Designing an antibody against a sigma-70 region 4 domain protein

A tyrosine on a target helix, with an arginine next to it and leucines nearby, is the landmark of this site. The target is an RNA polymerase sigma-70 region 4 domain-containing protein from Streptomyces carminius, and the binder is an antibody Fv. Every structure and every effect on binding described here is predicted by computation, not measured.

Target sequence: MPAAYAAFCAPRRDVYTRYVAVRLGCRQLGEELAQAALGDLAMVWSEALQSASPAALAWNLLRSRIAARSSCSRGKGLHRVLPADQADALTLRYRVGVPLGQAADLLGISDREMAALVRTALRGLTDPACIS

Starting Fv: VH: QVQLVQSGAEVKKPGSSVKVSCKASGGTLRNSIISWVRQAPGQGLEWMGGITVTKGTANYAQKFQGRVTITADESTSTAYMELSSLRSEDTAVYYCARSSAFLPPGLFFVWGKGTTVTVSS VL: QSVLTQPPSVSAAPGQKVTISCSGSSSNIGADFVSWYQQLPGTAPKLLIYDNSIRHSGIPDRFSGSKSGTSATLGITGLQTGDEADYYCGTIDKSNKPVYVFGGGTKLTVL

Predicted structure:
């Protein structure tokens, strides 16, 4: 595999694993789905490099792997009560526990966009309609 | 907006117990962690513990382990904190505070008004 | 003794700036997110800042928060007499089972 692909994947493998493990409640699924998503990225690496954000494309591949495996788990936690982007932001920041800048990099958005997403997501959790 | 309505002031004798309630108004306690925080006169805030309402699982500060019991009744949207073997230093205002069960504790978006407990002989 | 150390009091004149420090350890501030709470006289605390630096809804931008290493700082500029309150930092402490801890509190006097 190209050196650039290896350099892209190395810092992401562990955190993708932890994100999936937290979201699905299973570390082994975390390892499997993170590996699968990065494998999917390898197959489209040229396209990813030509995209607006290789990080965002990689994240969407991870989401696709989770969606394919998690029909019963989709209805749990933050992803049941918030839009997916907002739920991902809170999961990375507060359940996985990564710094805001790292979370922004993983989602392929700016720090400002990430901060706004976190702020909006937290407001959604305090809304009585959302909490029902 | 969700509000937390606490039970009224209590005057207790040393050695007795007190049970303070915290009821959600305008919503439910589902998907909530309810924490209890006390403040003795002229003193700072002290986290006592909290309960993940839907799981019924409570976590306590070490100082209060063994003396405090935190429970919740989801059907009535009410959480409770019971403190036993009361002493004069337990005289304080006791607050309940709400955070999301989807997040670690400590983002206390909603606070009750507090319940004054006075322990005197 | 509080796990998180704050100065007991600070003071400054209206219009000036003040900072309030919160010192902890690698098992709390160093590993987790810091929140700040304001308690006006005779009232329940309210959330000011969460996630180290994000203002809660309705909090003016003259309130700011930051974190470096095992310390956190609340900054207040353009001081007003209505800012006179007790201020608390808080975070999760993971030195044993995770529990929440508050700092000892700082009384702000606006002179």
């Amino acid at each position: 595999m190209p050196a650039a692909y290896a350099a892209f994947c190395a810092p992401r493998r562990d955190v993708y694993t932890r994100y999936v493990a937290v979201r699905l409640g299973c570390r082994q699924l975390g390892e499997e789905l993170a590996q699968a998503a990065l494998g999917d990225l390898a197959m489209v690496w040229s396209e990813a490099l030509q995209s607006a954000s290789p990080a965002a494309l990689a994240w969407n591949l991870l989401r696709s792997r989770i969606a394919a495996r998690s029909s019963c788990s989709r209805g749990k936690g933050l992803h049941r009560v918030l839009p997916a982007d907002q739920a991902d932001a809170l999961t990375l920041r507060y359940r996985v526990g990564v710094p805001l800048g790292q979370a922004a990099d993983l989602l392929g958005i700016s720090d400002r966009e990430m901060a706004a997403l976190v702020r909006t997501a937290l407001r959604g959790l305090t809304d009585p309609a959302c909490i029902s | 907006q969700v509000q937390l309505v606490q039970s009224g002031a209590e005057v207790k004798k040393p050695g007795s117990s007190v049970k303070v309630s915290c009821k959600a108004s305008g919503g439910t306690l589902r998907n909530s962690i309810i924490s209890w925080v006390r403040q003795a006169p002229g003193q700072g805030l002290e986290w006592m513990g909290g309960i993940t309402v839907t799981k019924g699982t409570a976590n306590y500060a070490q100082k209060f382990q063994g003396r405090v019991t935190i429970t919740a009744d989801e059907s009535t949207s009410t959480a409770y904190m019971e403190l036993s073997s009361l002493r004069s230093e337990d005289t304080a205002v006791y607050y309940c505070a709400r955070s999301s069960a989807f997040l670690p504790p400590g983002l206390f978006f909603v606070w009750g008004k507090g319940t004054t407990v006075t322990v005197s002989s | 003794q509080s796990v998180l150390t704050q100065p007991p009091s600070v003071s400054a004149a209206p219009g000036q700036k003040v900072t309030i420090s919160c010192s902890g350890s690698s098992s709390n501030i160093g590993a987790d997110f810091v929140s700040w709470y304001q308690q006006l006289p005779g009232t329940a605390p309210k959330l000011l800042i969460y996630d180290n630096s994000i203002r809660h809804s309705g909090i003016p931008d003259r309130f700011s928060g930051s974190k470096s290493g095992t310390s956190a700082t609340l900054g207040i500029t353009g001081l007003q007499t209505g800012d006179e309150a007790d201020y608390y930092c808080g975070t999760i402490d993971k030195s044993n089972k995770p529990v929440y801890v508050f700092g000892g509190g700082t009384k702000l006097t606006v002179l």

Numbering runs sequentially along each chain. Antibody residues are marked heavy or light, and all others belong to the target. In the starting model, heavy CDR-H3 lies across a largely hydrophobic surface that includes L78, V81, Y94, L122 and L125, while the light chain meets R93, Y94, V118, R119 and L122. Each round mutates the incumbent, meaning the best design so far.

1. Heavy F109 in CDR-H3 rests against L122 and T126, and light Y50 in the framework against L122. Assume heavy F109Y/light Y50W were introduced. Is binding predicted to drop? No, it is predicted to rise, and the pair is carried forward. Heavy Y109 keeps only T126, light W50 stays on L122, and light R55 comes near the like-charged R119. The broader indole may cover the leucine better, but neither mutation can be credited alone.

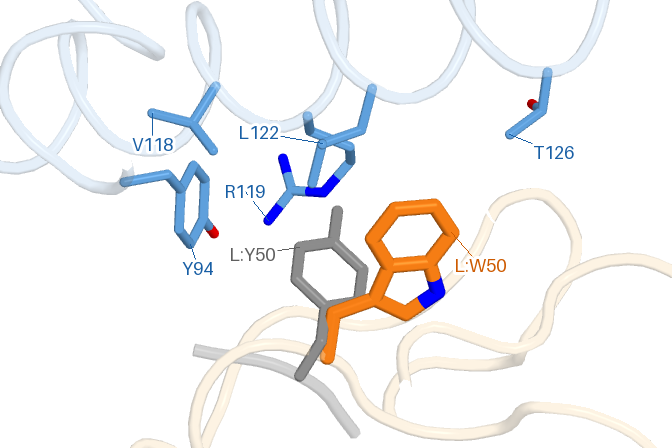
Light Y50W is shown with target Y94, V118, R119, L122 and T126, with the old side chain gray, the new one orange and the target's residues blue. In every panel, a dashed line is a polar contact in that particular model; a bond that most other predictions lack is treated as absent in the text.

2. Heavy L103 in CDR-H3 touches Y94 and L125. Would the modelled binder bind better or worse after heavy L103V? Neither, it should be similar, so the incumbent stays. The shorter valine holds Y94 but no longer reaches L125, while light F33 gains contact with R93. The loss and the gain may roughly cancel.

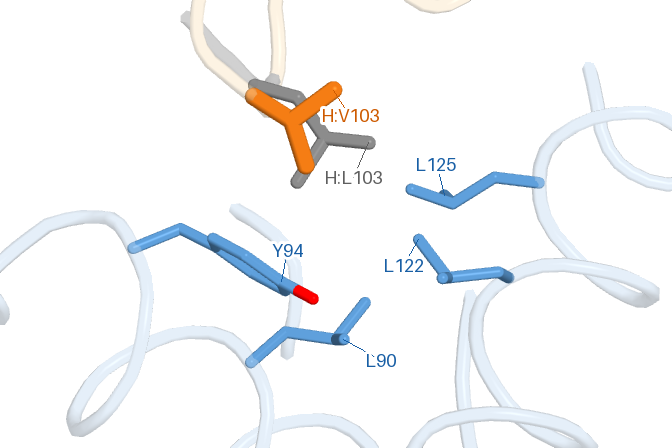
Heavy L103V is shown with target L90, Y94, L122 and L125.

3. Heavy L103 still touches Y94 and L125. In CDR-L2, light D51 forms a salt bridge with R93 and both hydrogen-bonds to and lies against Y94, while light I54 meets L100, V118 and R119. Is the heavy L103W/light D51Y/light I54D variant predicted to bind less or more avidly than the incumbent? Far less avidly, and it is set aside. No reliable pose emerges, so new contacts cannot be described. Added bulk, a lost salt bridge and a charge facing hydrophobic side chains are all plausible causes.

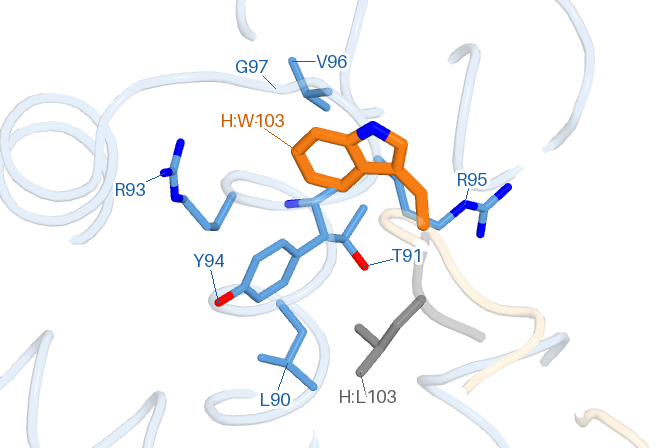
Heavy L103W is laid onto the incumbent's pose, with target residues including L90, R93, Y94 and R95.

4. Light D51 pairs with R93 and hydrogen-bonds to Y94. Assume light D51K were introduced alone. Is binding predicted to drop? Yes, steeply, and the aspartate stays. The model cannot place this variant with confidence. Lysine presumably replaces attraction to R93 with repulsion, and it cannot accept a hydrogen bond from the tyrosine hydroxyl.

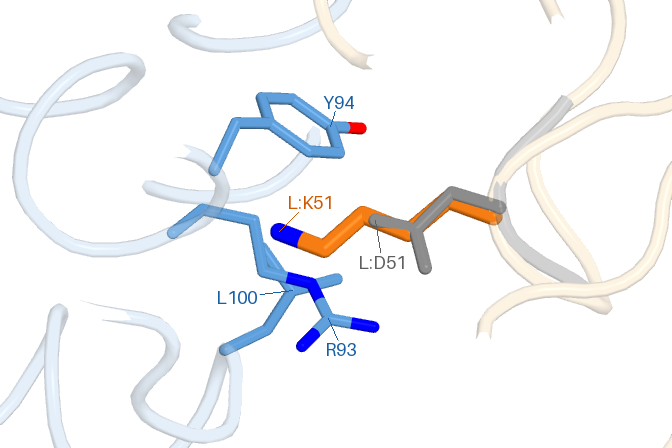
Light D51K is laid onto the incumbent's pose, with target R93, Y94 and L100.

5. Light D51 has the same two partners, and light H56, also in CDR-L2, has no lasting contact with the target. Would predicted binding be better or worse after light D51E/H56I? Much worse, apparently, and the incumbent stands. Again there is no trustworthy pose. Glutamate keeps the charge but is one carbon longer, which suggests that meeting both R93 and Y94 takes aspartate's exact reach. An effect of light H56I cannot be excluded.

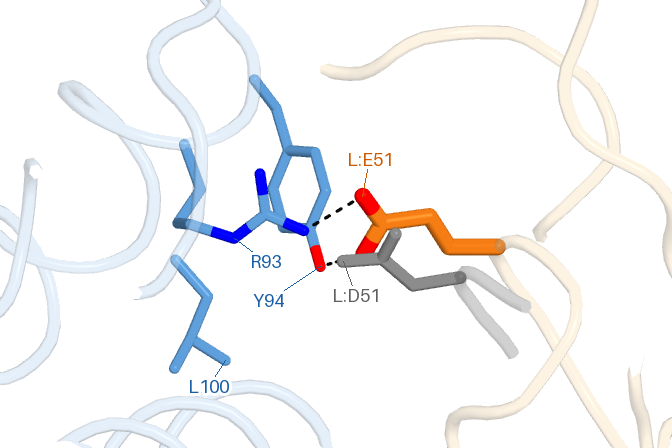
Light D51E is shown with target R93, Y94 and L100.

6. In the incumbent, heavy L107 in CDR-H3, light D32 in CDR-L1 and light K97 in CDR-L3 all lack steady contact with the target. Is the heavy L107F/light D32N/light K97G variant expected to bind less or more avidly? More avidly, and all three mutations are kept. Heavy F107 settles against Y94 and light F33 gains R93, while light N32 and G97 remain out of steady contact. Packing between the two aromatic rings is a likely contributor, though the light mutations could act through loop shape or charge.

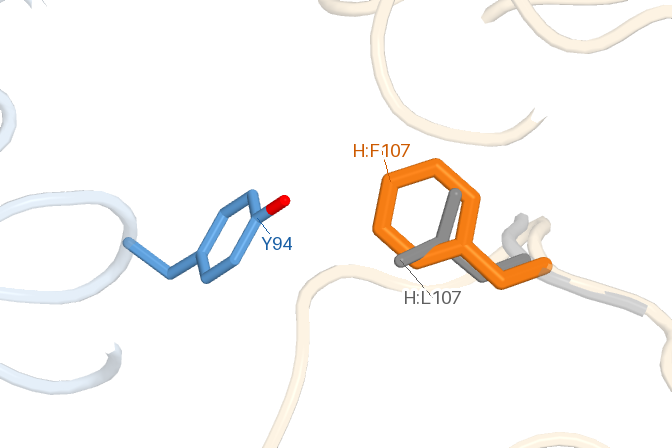
Heavy L107F is shown with target Y94.

7. Heavy N31 in CDR-H1 only grazes R80, and heavy F107 lies against Y94. Assume heavy N31Q/F107V were introduced. Is binding predicted to drop? Yes, and the pair is discarded. Heavy Q31 brushes I131, and heavy V107 leaves Y94 and scarcely reaches L122. Heavy Y109 picks up L122, and light W50 trades T126 for Y94 and V118. Valine probably fills too little of the ring's space, though the glutamine may share the blame.

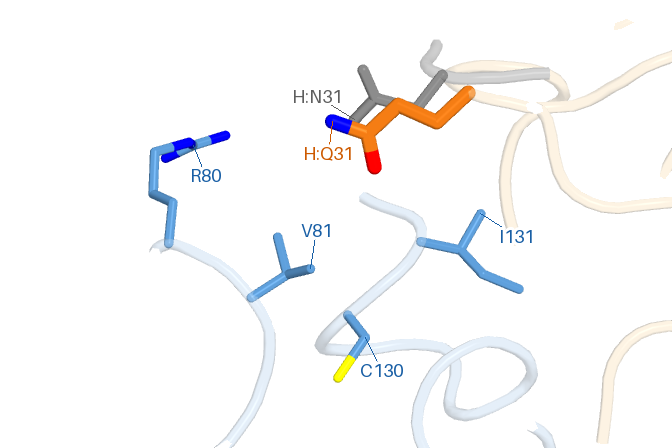
Heavy N31Q is shown with target R80, V81, C130 and I131.

8. Heavy L103 touches Y94 and L125, now in an incumbent carrying the round 6 mutations. Would the modelled binder bind better or worse after heavy L103V? Better, and the valine is adopted. It again keeps only Y94, but this time heavy F107 moves from Y94 to L122 and T126, while light W50 leaves T126 and gains a hydrogen bond to Y94. The smaller side chain seems to let the neighboring rings rearrange. That would explain why it made little difference in round 2, before heavy F107 was present.

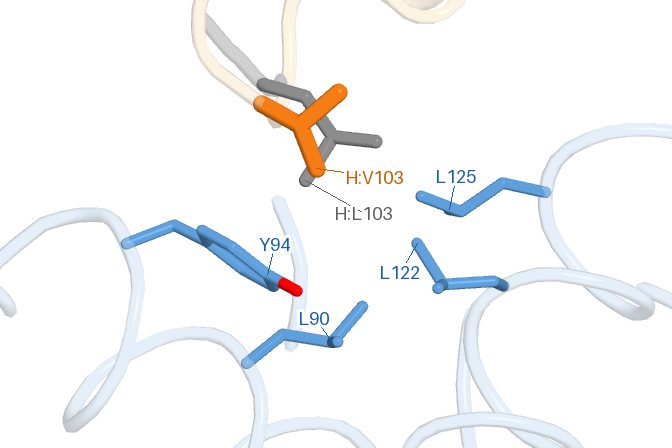
Heavy L103V is shown with target L90, Y94, L122 and L125.

9. Light S57 in CDR-L2 makes a glancing contact with R123. Is the light S57G variant predicted to bind less or more avidly than the incumbent? About equally avidly, so the serine stays. Glycine makes no steady contact, which suggests that this touch at the rim contributes little.

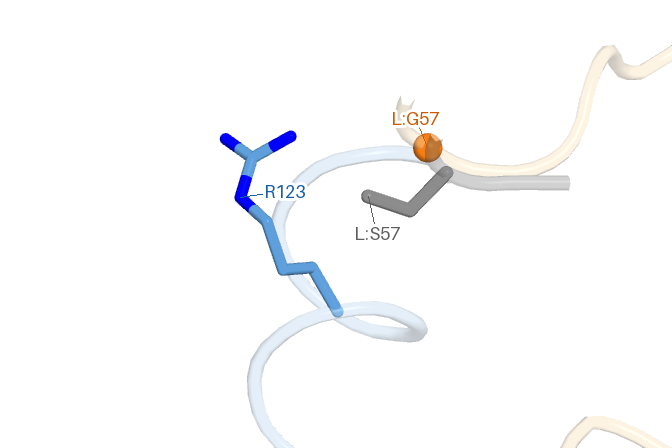
Light S57G is shown with target R123.

10. Heavy S100 in CDR-H3 just reaches L125, and heavy F107 covers L122 and T126. Assume heavy S100N/F107R were introduced. Is binding predicted to drop? Yes, sharply, and neither mutation is kept. The variant has no dependable pose. Arginine would bring charge to a largely hydrophobic patch on a helix that already carries arginines, making it the likelier cause, but this round cannot separate the two.

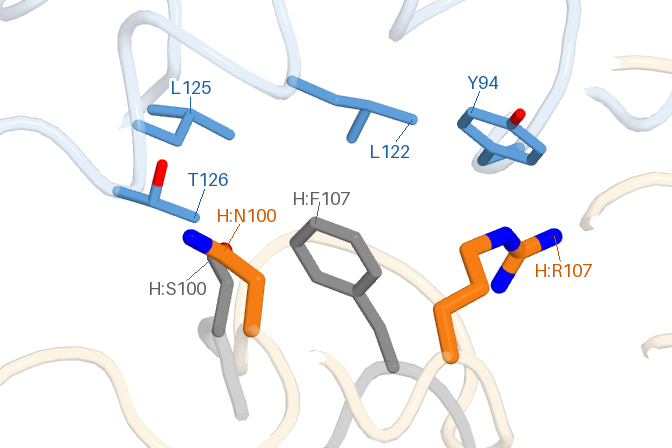
Heavy F107R and heavy S100N are shown with target Y94, L122, L125 and T126.

11. Heavy F102 in CDR-H3 nestles among G77, L78, V81 and L125, and heavy Y109 rests on T126. Would predicted binding be better or worse after heavy F102Y/Y109H? Far worse, so the incumbent remains. Heavy Y102 loses V81 but keeps the other three, and heavy H109 still meets T126. So small a change in contacts hardly explains the size of the drop. A hydroxyl may be costly in that nonpolar pocket, or histidine may be too small and polar to replace tyrosine.

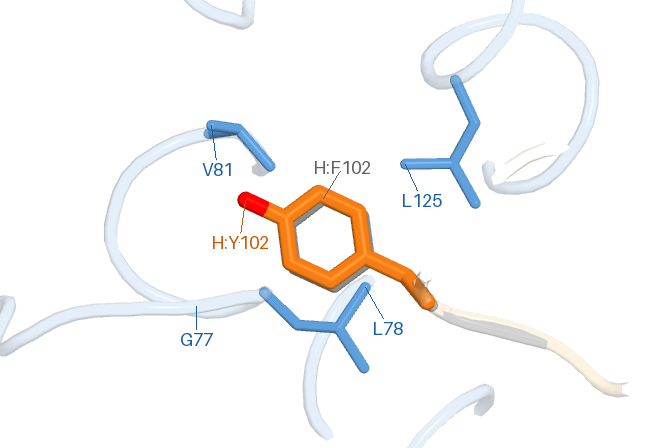
Heavy F102Y is shown with target G77, L78, V81 and L125.

12. Heavy A101 in CDR-H3 has no steady target contact, and light F33 in CDR-L1 leans on R93 and Y94. Is the heavy A101S/light F33I variant expected to bind less or more avidly? More avidly, and it becomes the incumbent. Heavy S101 makes no steady contact either, and light I33 only skims R93 and Y94. The contacts do not account for the gain, although the light F33 ring appears dispensable in this setting.

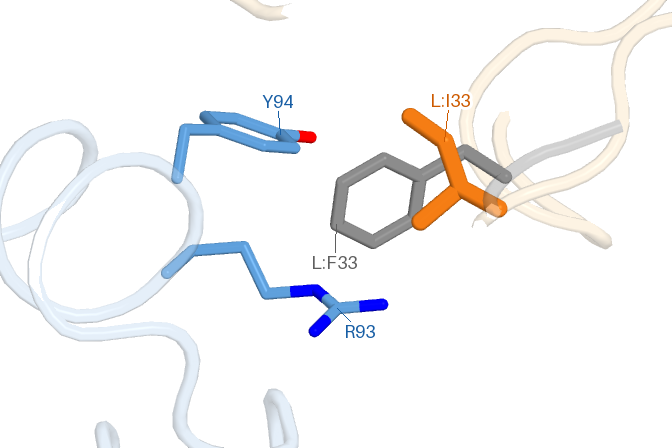
Light F33I is shown with target R93 and Y94.

13. Heavy S100 still just reaches L125. Assume heavy S100N were introduced alone. Is binding predicted to drop? No, it is predicted to stay about level, and the incumbent is unchanged. Asparagine sits more firmly against L125, but heavy F102 loses V81, perhaps an even trade. This tolerance points to heavy F107R as the main trouble in round 10, though the background has since changed.

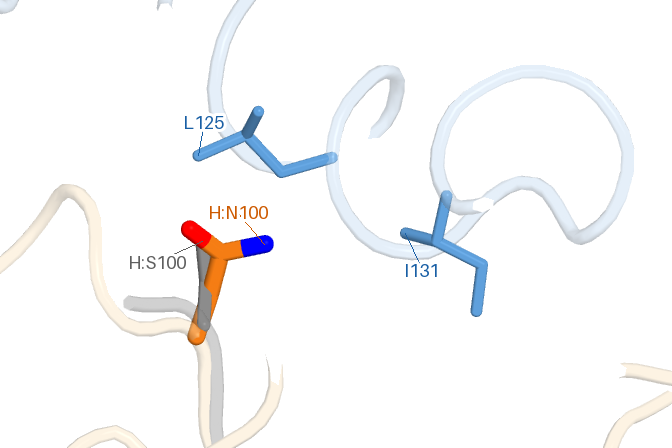
Heavy S100N is shown with target L125 and I131.

14. Heavy Y109 rests on T126, while light W50 lies against Y94 and L122 and hydrogen-bonds to Y94. Would the modelled binder bind better or worse after heavy Y109D/light W50Y? Much worse, and both mutations are dropped. Heavy D109 still meets T126, and light Y50 keeps both neighbors but lacks the hydrogen bond. That missing bond may matter, as may exchanging a broad ring for a small charged group that is costly to shield from water.

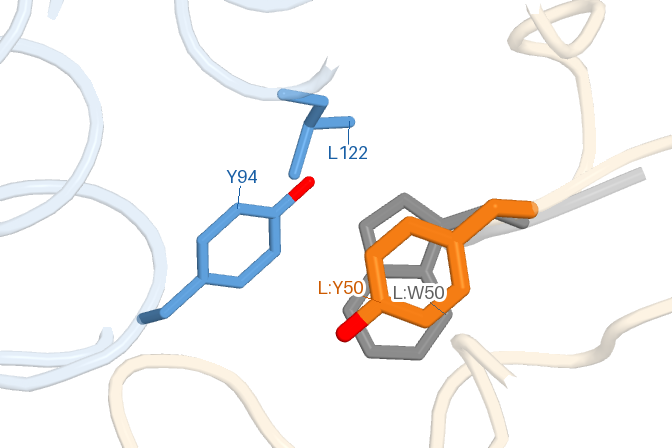
Light W50Y is shown with target Y94 and L122.

The best design overall is the one from round 12. It carries heavy A101S/L103V/L107F/F109Y and light D32N/F33I/Y50W/K97G, has a confidently modelled interface, and is predicted to bind far better than the starting antibody.

Final Fv: VH: QVQLVQSGAEVKKPGSSVKVSCKASGGTLRNSIISWVRQAPGQGLEWMGGITVTKGTANYAQKFQGRVTITADESTSTAYMELSSLRSEDTAVYYCARSSSFVPPGFFYVWGKGTTVTVSS VL: QSVLTQPPSVSAAPGQKVTISCSGSSSNIGANIVSWYQQLPGTAPKLLIWDNSIRHSGIPDRFSGSKSGTSATLGITGLQTGDEADYYCGTIDKSNGPVYVFGGGTKLTVL

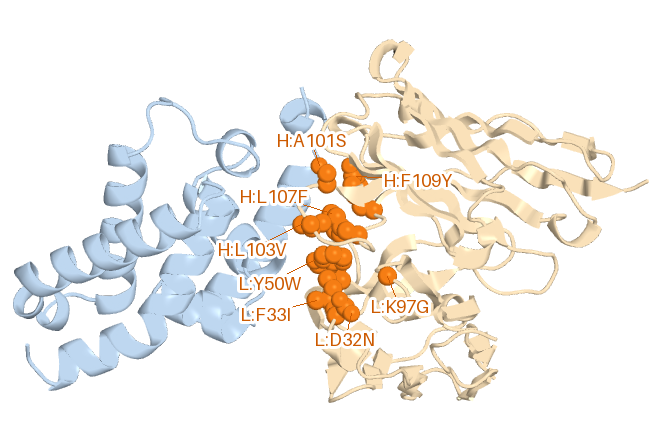
The whole final complex is shown with the target pale blue, the binder pale orange and the side chains that differ from the start as orange spheres.

The predictions favor a binder that surrounds Y94 and covers the hydrophobic surface beside it. They favor aspartate at light 51, pairing with R93 and hydrogen-bonding to Y94, and tryptophan at light 50, spanning Y94 and L122. In CDR-H3 they favor phenylalanine at heavy 102 for the pocket of G77, L78, V81 and L125, a compact valine at heavy 103 with heavy P104 against Y94, phenylalanine at heavy 107 over L122 and T126, and tyrosine at heavy 109 on T126. At the edges, light I54 meets R119 and heavy Q1 and V2 meet P128, while heavy 100 and light 57 each tolerate the one substitution tried.

The predictions argue most directly against a positive charge at light 51, facing R93. Less certainly, because these mutations come in combinations, they argue against longer side chains there, added bulk at heavy 103, a small residue at heavy 107, a hydroxyl at heavy 102, histidine at heavy 109, and charge at heavy 107, heavy 109 or light 54.